Designing a minibinder against a BsuPI domain protein

The target is an intracellular proteinase inhibitor BsuPI domain-containing protein from Bacillaceae, and the sequence used may be just one domain of it. The binding site joins a helical stretch to the strands and loops nearby.

Target sequence: MNKLKRIPWLFLLAVTLFTLASCGTSDVDSSTGSQEYKISTQLNVLADGEASFIIINGAEKEAVLTMSSGQQIEFQLLNEAKEVIYTYSANKMFVQEIQEKKLQPGEKLAIPLNLQEELAGVPAGSYKLIVWSTADGLENLKVETNYEWAGESISGATGKLVVESQEVTYVGQIDLHSIEVKNLDGATEAMRLSEVAIPFFEGLEEGKQILVEYVVENEQKVIQFTRLVE

Starting binder, 86 residues: DLRMYYQFIEIMDELRRRLGPEERRYIESLKGTLEATRDIFRPKARGERQMRRFERRMRKVTRVHIKALEDYLRSRGINITIEVND

The predicted pose of the binder on its target:
């Protein structure tokens, strides 16, 4: 009965780890005393939330960065209890094609990140921001920094929906997007239906007491939400 | 079997915990409307035909509510795509 599997609604990724890189020089240590292999990363964060994650090839040879998808970076926010409360990729779709980026010696790859846009909806607070590249073998080159997120003021946006509620008796449907109801004082009136409200009335028996939540547009009540009053 | 409906309920519950007071109130109202619609659609008589019709209607209604939530969140600057499976 309760053997329903939880929905892996975010999932899917077949991470194919290529341990067989096409490198024919894996055992070659041809340079002694030099910094032959050195990839480094850094993160530049500006006060307005613009950031750049930078991958630097400090080696004397070309570096090939291989990514299993169009995703080039990952980042997370951790709260003070060190719990992950945000993961960049969780709400995103990437092309499922292997990507390669070649960096010559001394070359940099800069990946822009707009934290102001990405963190919309995250509560204001003090977080630890951790960023890394998705390129094969670079997952351990994480950059961590303390990050103060000022938040996005939702109440300051003034797009607040003015929703009023009313208990009514359902009289019947006038057309596909309109119903007739009877108020507590016995008067009848028409109300319009939002798309969300339409299915509820499709099955509703006449005479039922309901609670409607509506907005007023051009002096017309438009029902947004409904439920039965017993 | 109401797989999409229950997946969406779980997603709404998760979003409610992560979002601010205004979005939480919207989600609570949307969820209440969906639950009330399910109660209206629930068949009184037992039968395989009635249950298949109920499940089909609930998939359709669930998709309407998903789109409404995505549109609402987008209007508030929150771009989330809700993925559910049959």
């Amino acid at each position: 009965m309760n053997k329903l599997k939880r929905i892996p609604w975010l999932f899917l990724l077949a991470v194919t780890l290529f341990t067989l890189a096409s490198c024919g020089t894996s055992d070659v240590d041809s340079s002694t005393g030099s910094q032959e292999y050195k990839i480094s990363t850094q993160l530049n964060v500006l006060a307005d939330g613009e950031a750049s994650f930078i991958i630097i090839n400090g080696a004397e040879k070309e570096a090939v960065l291989t990514m299993s998808s169009g995703q080039q970076i990952e980042f997370q926010l951790l709260n003070e209890a060190k719990e992950v409360i945000y993961t960049y990729s969780a709400n995103k779709m990437f092309v499922q094609e292997i990507q390669e980026k070649k960096l010559q010696p001394g070359e940099k790859l800069a990946i822009p990140l707009n934290l102001q846009e990405e963190l919309a909806g995250v509560p204001a607070g003090s977080y630890k921001l951790i960023v890394w590249s998705t390129a094969d073998g670079l997952e351990n080159l994480k950059v961590e920094t303390n990050y103060e997120w000022a938040g996005e003021s939702i109440s300051g946006a003034t797009g607040k929906l003015v929703v009023e509620s009313q208990e009514v008796t359902y009289v019947g449907q006038i057309d596909l997007h309109s119903i007739e109801v009877k108020n507590l004082d016995g008067a009848t009136e028409a109300m319009r239906l939002s798309e969300v409200a339409i299915p509820f009335f499709e099955g509703l028996e006449e005479g039922k007491q309901i609670l409607v939540e509506y907005v007023v547009e051009n002096e017309q009540k438009v029902i947004q939400f409904t439920r039965l009053v017993e | 079997d109401l797989r999409m409906y229950y997946q969406f309920i779980e997603i709404m519950d998760e979003l409610r915990r992560r979002l601010g007071p205004e979005e939480r109130r919207y989600i609570e109202s949307l969820k209440g409307t969906l639950e009330a619609t399910r109660d209206i659609f629930r068949p009184k008589a037992r039968g395989e035909r009635q249950m298949r019709r109920f499940e089909r209607r609930m998939r359709k209604v669930t998709r309407v509510h998903i789109k409404a939530l995505e549109d609402y969140l987008r209007s508030r600057g929150i771009n989330i795509t809700i993925e559910v499976n049959d």

The binder's second and third helices meet the target's helical residues Val196, Pro199 and Phe200 and its strand residues Glu213, Phe225 and Thr226. All structures and outcomes here come from computer prediction, not from an assay. Each mutant is compared with the parent sequence, meaning the best design up to that point. Edited positions always belong to the binder.

After Asp1Ser + Arg16Ile, how well does the binder bind? Asp1 sits at the chain's tip and Arg16 in the first helix, and neither has a steady contact with the target. The mutant probably binds about as well as before. The new residues also stay clear of the target, which likely explains why removing two charges matters so little. The parent sequence stays.

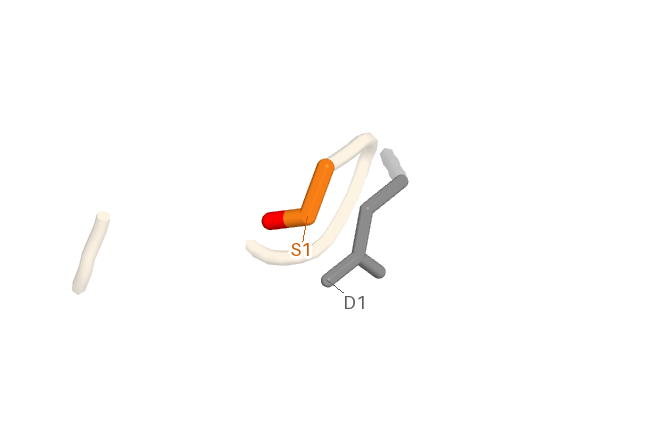
Asp1Ser, with no target residue near enough to draw; in the close-ups, old side chains are gray, new ones orange and target residues blue. Throughout, dashed lines are the polar contacts of just the one model drawn; the discussion ignores those that don't recur across predictions.

If only improved binders are worth keeping, does Tyr26Val + Leu30Ile qualify? In the second helix, Tyr26 rests against target Phe225, while Leu30 touches both Val196 and Phe225. It doesn't qualify: predicted binding drops sharply, and the edits are discarded. The model cannot place this mutant reliably. Valine lacks tyrosine's broad ring, and both new residues branch close to the backbone, which suits a helix less well. Either edit could spoil the fit against this hydrophobic patch.

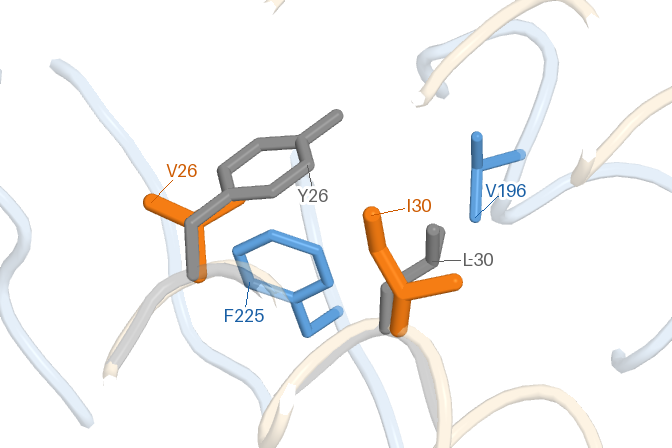
Tyr26Val + Leu30Ile, with target Val196 and Phe225.

Does the Ala36Asp + Phe41Tyr mutant lose affinity? Further along the second helix, Ala36 lies against target Phe200, and Phe41 against Pro199. No, it is predicted to gain affinity, and it becomes the parent sequence. Asp36 keeps the Phe200 contact and adds a salt bridge to Arg227 and a hydrogen bond to the backbone of Leu228. Tyr41 still covers Pro199 and now hydrogen-bonds to its backbone and to Glu202. The backbone of binder Gly32 also bonds to Arg227. Both edits add polar partners while preserving packing, a plausible source of the gain, though their shares cannot be separated.

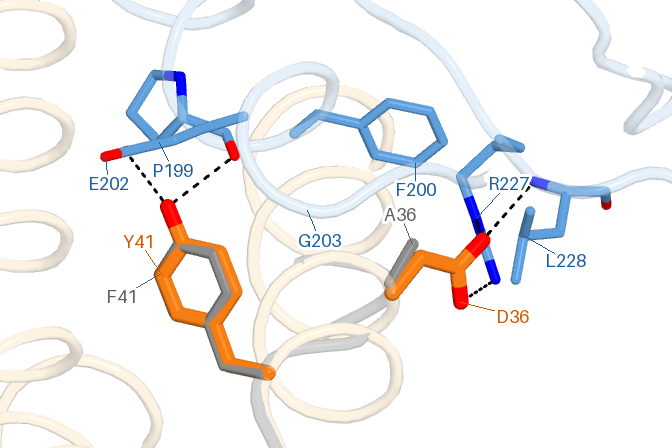
Ala36Asp + Phe41Tyr, with target Pro199, Phe200, Glu202, Arg227 and Leu228.

What does His65Phe do to binding? His65, in the third helix, leans on target Val196. The edit enhances predicted binding and is carried forward. Phe65 touches the same valine, and a wholly nonpolar ring probably suits that greasy side chain better than histidine's polar one. Elsewhere, the backbone of binder Asn79 gains a hydrogen bond to target Asn91, while binder Tyr26 loses a contact with target Leu161.

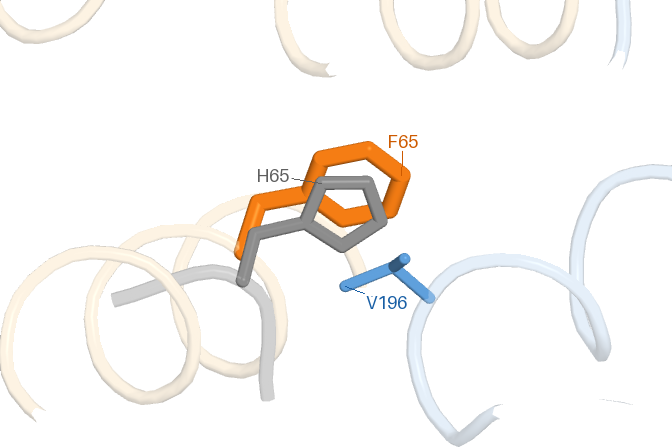
His65Phe, with target Val196.

What consequence does Pro43Ala + Asn85Pro have? Both positions lie in loops, where Pro43 has no lasting target contact and Asn85 only grazes target Gln99. Predicted binding becomes much weaker, so the parent sequence is unchanged. No trustworthy pose emerges, and the old contacts do not explain the loss. Proline restricts the backbone, so removing one or adding one could alter the binder's shape.

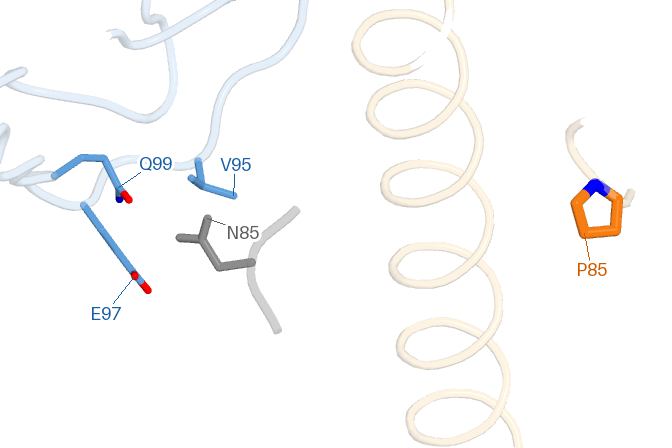
Asn85Pro, with target Val95, Glu97 and Gln99.

How well does the binder bind after Asp36Gln? Asp36 sits against target Phe200, Arg227 and Leu228, and hydrogen-bonds to the Leu228 backbone. It probably binds far less well, and aspartate stays. Gln36 keeps the hydrogen bond and still touches Phe200 and Arg227, but the pose shifts, and neither it nor binder Ile40 packs against Leu228 any longer. Glutamine is neutral and longer, so it may both forfeit the attraction to Arg227 and crowd a spot that accommodates the smaller alanine and aspartate.

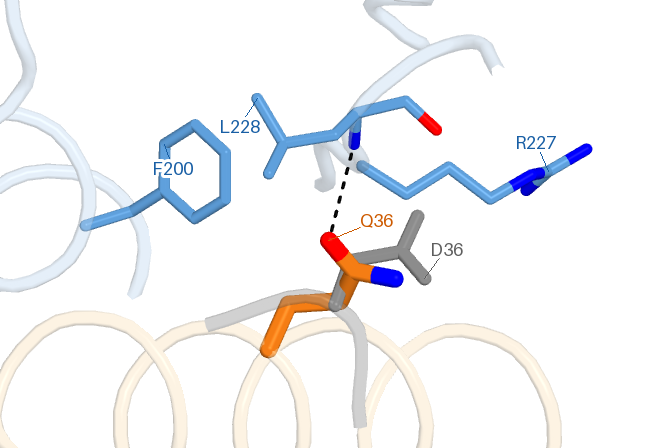
Asp36Gln, with target Phe200, Arg227 and Leu228.

Does Glu48Arg count as an improvement? Glu48 belongs to the third helix and makes no regular contact with the target. It doesn't; predicted binding is flat, and the edit is left behind. Arg48 finds no partner either, so the reversed charge is probably too far from the interface to matter.

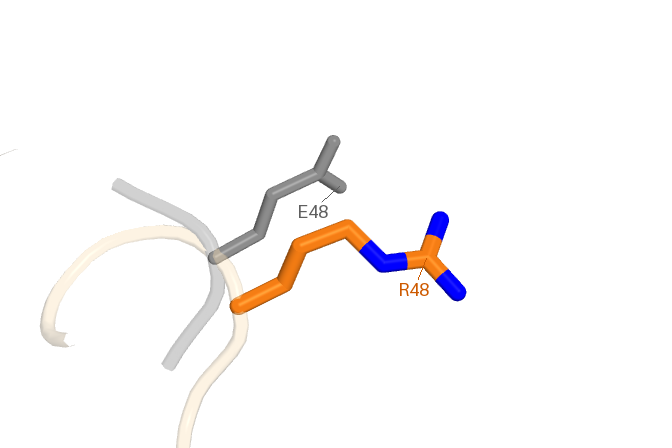
Glu48Arg, with no target residue close enough to appear.

Does Ile40Tyr cost affinity? Ile40, in the second helix, nestles among target Phe200, Gly203, Leu204 and Leu228. Yes, the predicted loss is large, and isoleucine is retained. The mutant has no dependable docked position. A compact aliphatic side chain appears to fill this hollow already, leaving too little room for a long, rigid ring tipped with a hydroxyl.

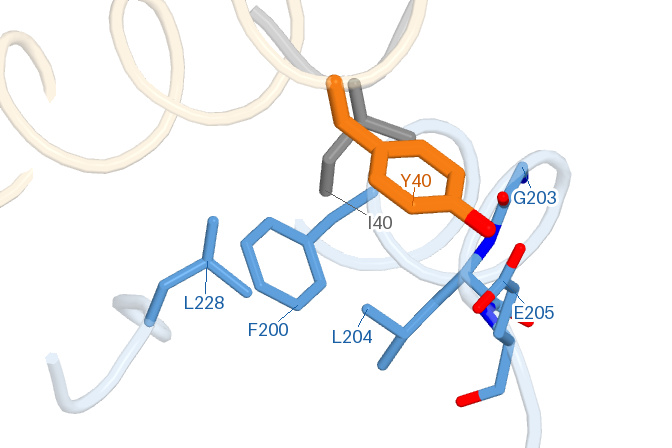
Ile40Tyr, with target Phe200, Gly203, Leu204, Glu205 and Leu228.

What does Arg18Ser + Ala68Gln do to binding? Arg18 in the first helix brushes target Met93, and Ala68 in the third just reaches Val196. The pair leaves predicted binding essentially unchanged and is not adopted. Gln68 packs against Val196, but Ser18 has no steady contact, and the bond from binder Asn79 to target Asn91 disappears. These changes at the rim may cancel, or each may count for little.

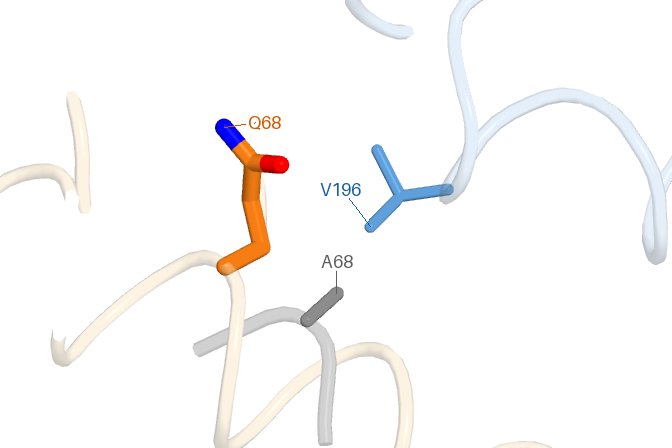
Ala68Gln, with target Val196.

What follows from Ser29Arg + Pro43Ala? Ser29, in the second helix, hydrogen-bonds to target Glu213 and touches Phe225, while Pro43 has no steady partner. Binding is predicted to weaken, and the parent sequence stands. Arg29 forms a salt bridge with Glu213 and still touches Phe225, and Ala43 stays off the target. The pose moves, however, with binder Tyr26 regaining target Leu161 and binder Asn79 losing its bond to Asn91. Arginine may be too long here, or the loop may need its proline, since both mutants carrying Ala43 fare poorly.

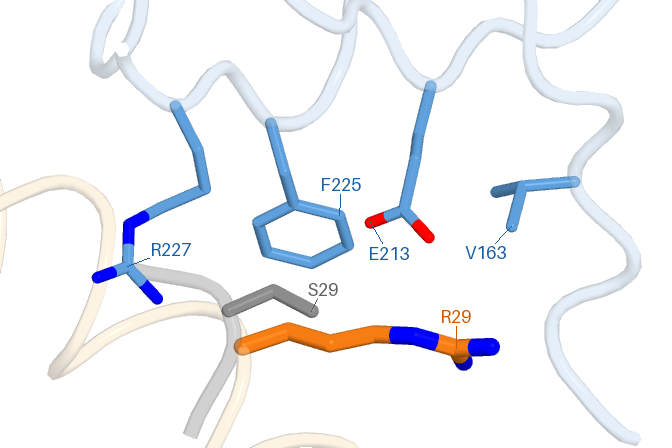
Ser29Arg, with target Val163, Glu213, Phe225 and Arg227.

After Leu30Lys, how well does the binder hold on? Leu30 spans target Val196 and Phe225. It probably holds far less well, and the edit is rejected. The prediction settles on no convincing complex. Lysine would bring a charge between two nonpolar side chains, where giving up its surrounding water is costly. As a lone edit, it shows that the prediction is sensitive to position 30 itself.

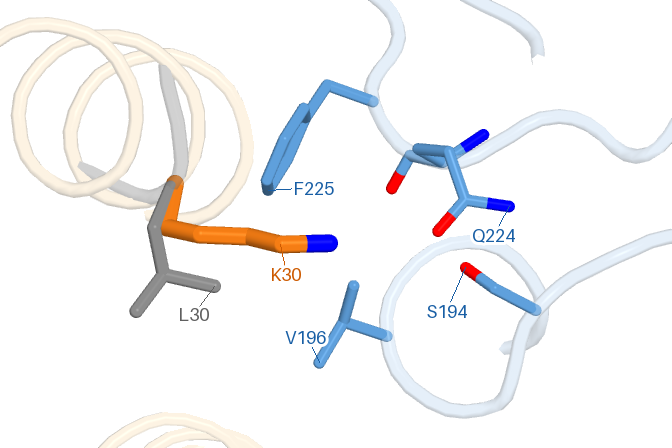
Leu30Lys, with target Ser194, Val196, Gln224 and Phe225.

Does Thr37Ile + Met51Leu earn a place as an improvement? Thr37, in the second helix, lies against target Pro199 and Phe200, and Met51, in the third, has no steady target contact. It doesn't; predicted binding goes down, and both edits are dropped. Ile37 touches the same two residues and Leu51 still has no partner. The pose shifts, separating binder Ile40 from target Gly203 and binder Asn79 from target Asn91. The bulkier isoleucine may wedge the helix outward, although an effect of Leu51 on the fold cannot be excluded.

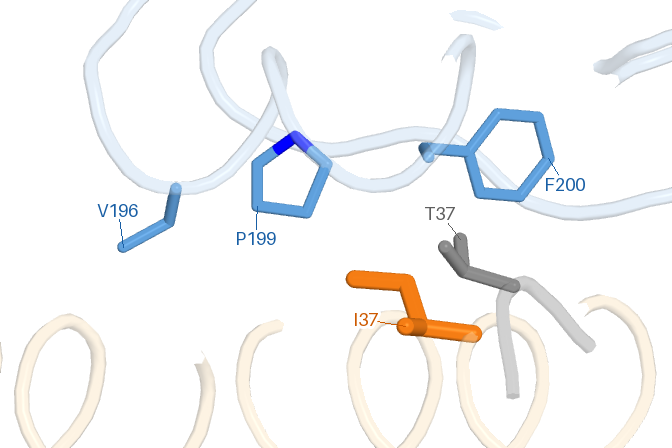
Thr37Ile, with target Val196, Pro199 and Phe200.

Does the Ser29Arg + Tyr41Arg mutant give up affinity? Ser29 contacts target Glu213 and Phe225, while Tyr41 covers Pro199 and hydrogen-bonds to its backbone and to Glu202. Yes, the model expects lower affinity, so the parent sequence remains. Arg29 again pairs with Glu213, and Arg41 makes backbone hydrogen bonds to the target and lies against Glu202, but the packing on Pro199 is gone and the binder moves. Losing the ring may hurt. Both Arg29 mutants shift and score lower, which casts suspicion on that edit too without isolating it.

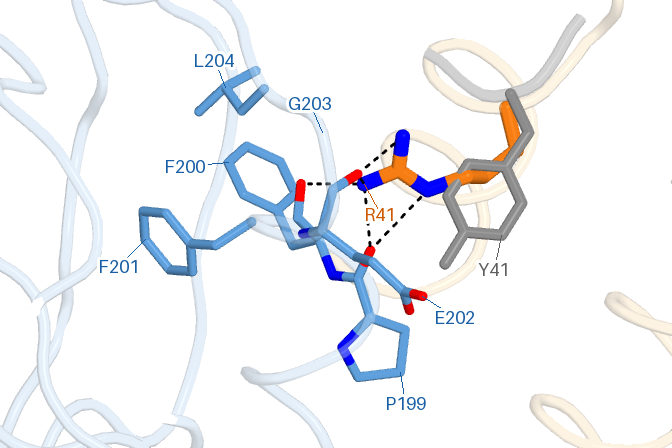
Tyr41Arg, with target Pro199, Phe200 and Glu202 among the surrounding residues.

What does Phe65Arg do to binding? Phe65 presses its ring against target Val196. The edit severely impairs predicted binding, and phenylalanine stays. No reliable pose is found. With phenylalanine ahead of histidine and arginine far behind, this spot seems to reward nonpolar surface and resist a flexible, charged side chain.

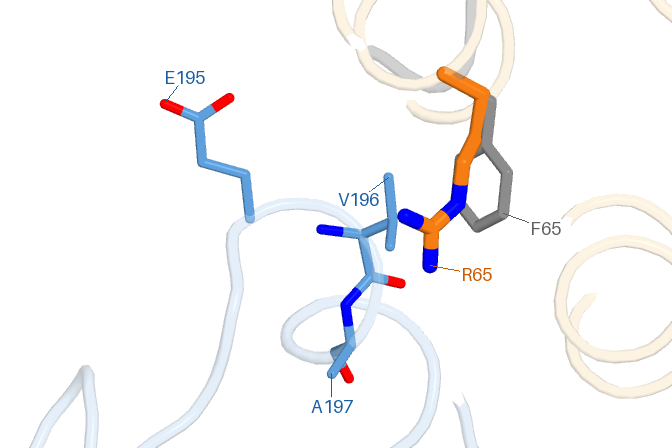
Phe65Arg, with target Glu195, Val196 and Ala197.

What consequence does Arg76Gln + Asn85Pro have? Arg76, in the third helix, has no consistent target contact, and Asn85 skims target Gln99. Predicted binding becomes stronger, and this mutant is the new parent sequence. Gln76 remains off the target and Pro85 only lightly touches Val95 and Gln99, so their contacts hardly explain the gain. Proline might steady the binder's tail, but neither edit is tested alone. Pro85 is evidently tolerable here, which points toward Pro43Ala, or the combination, as the trouble in its earlier pairing.

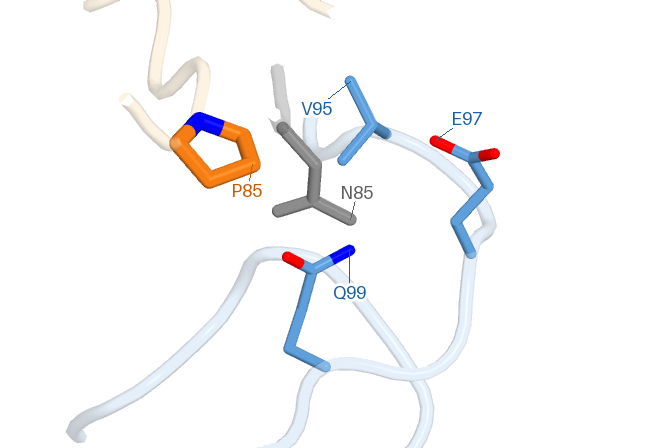
Asn85Pro, with target Val95, Glu97 and Gln99.

How well does the binder bind after Leu30Gln + Ile80Leu? Leu30 sits against target Val196 and Phe225, and the loop residue Ile80 makes glancing contact with Asn91 and Met93. It probably binds much less well, and neither edit is kept. The model cannot dock it with confidence. Polar glutamine on the hydrophobic patch is the likelier cause, given the lysine result, though Leu80 may contribute.

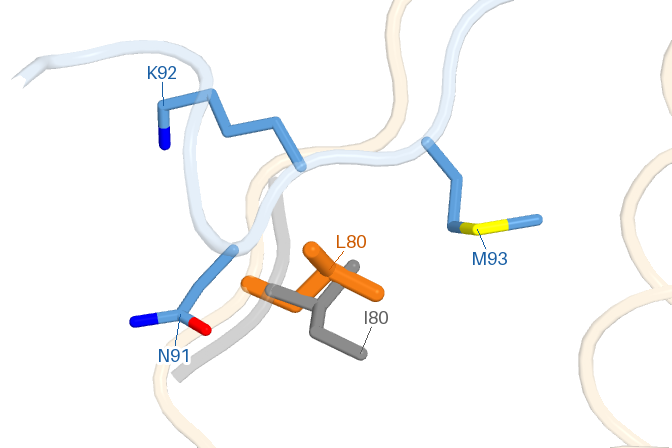
Ile80Leu, with target Asn91, Lys92 and Met93.

Which design comes out best overall? It is the one carrying Ala36Asp + Phe41Tyr + His65Phe + Arg76Gln + Asn85Pro. Its interface is modelled with confidence, and it is predicted to bind far better than the starting binder.

Final binder: DLRMYYQFIEIMDELRRRLGPEERRYIESLKGTLEDTRDIYRPKARGERQMRRFERRMRKVTRVFIKALEDYLRSQGINITIEVPD

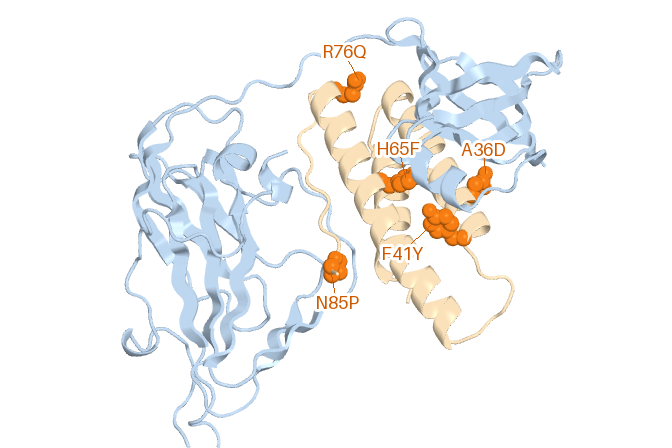
The final complex, with the target pale blue, the binder pale orange and the side chains that differ from the start as orange spheres.

What, then, does this target want from a binder? The predictions favor a second helix with closely fitted hydrophobic side chains: Leu30 against target Val196 and Phe225, and Ile40 among Phe200, Gly203, Leu204 and Leu228. Phe65 in the third helix adds a nonpolar ring on Val196. Around these they favor a short, acidic Asp36 beside target Arg227 and, on evidence from paired edits, Tyr41 with its ring on Pro199 and a hydrogen bond to Glu202. In the final model the binder's first helix and tail also meet the target loop from Lys92 to Glu97, though the edits say little about what that loop prefers.

The predictions disfavor charge at binder positions 30 and 65, a large ring at 40 and glutamine at 36. Tyr26, Ser29, Thr37 and Pro43 seem safest left alone, although each is changed only alongside another edit. Edits at positions 1, 16, 18, 48 and 68 make little predicted difference, and an added salt bridge is no assurance of a gain when the binder shifts out of its seat.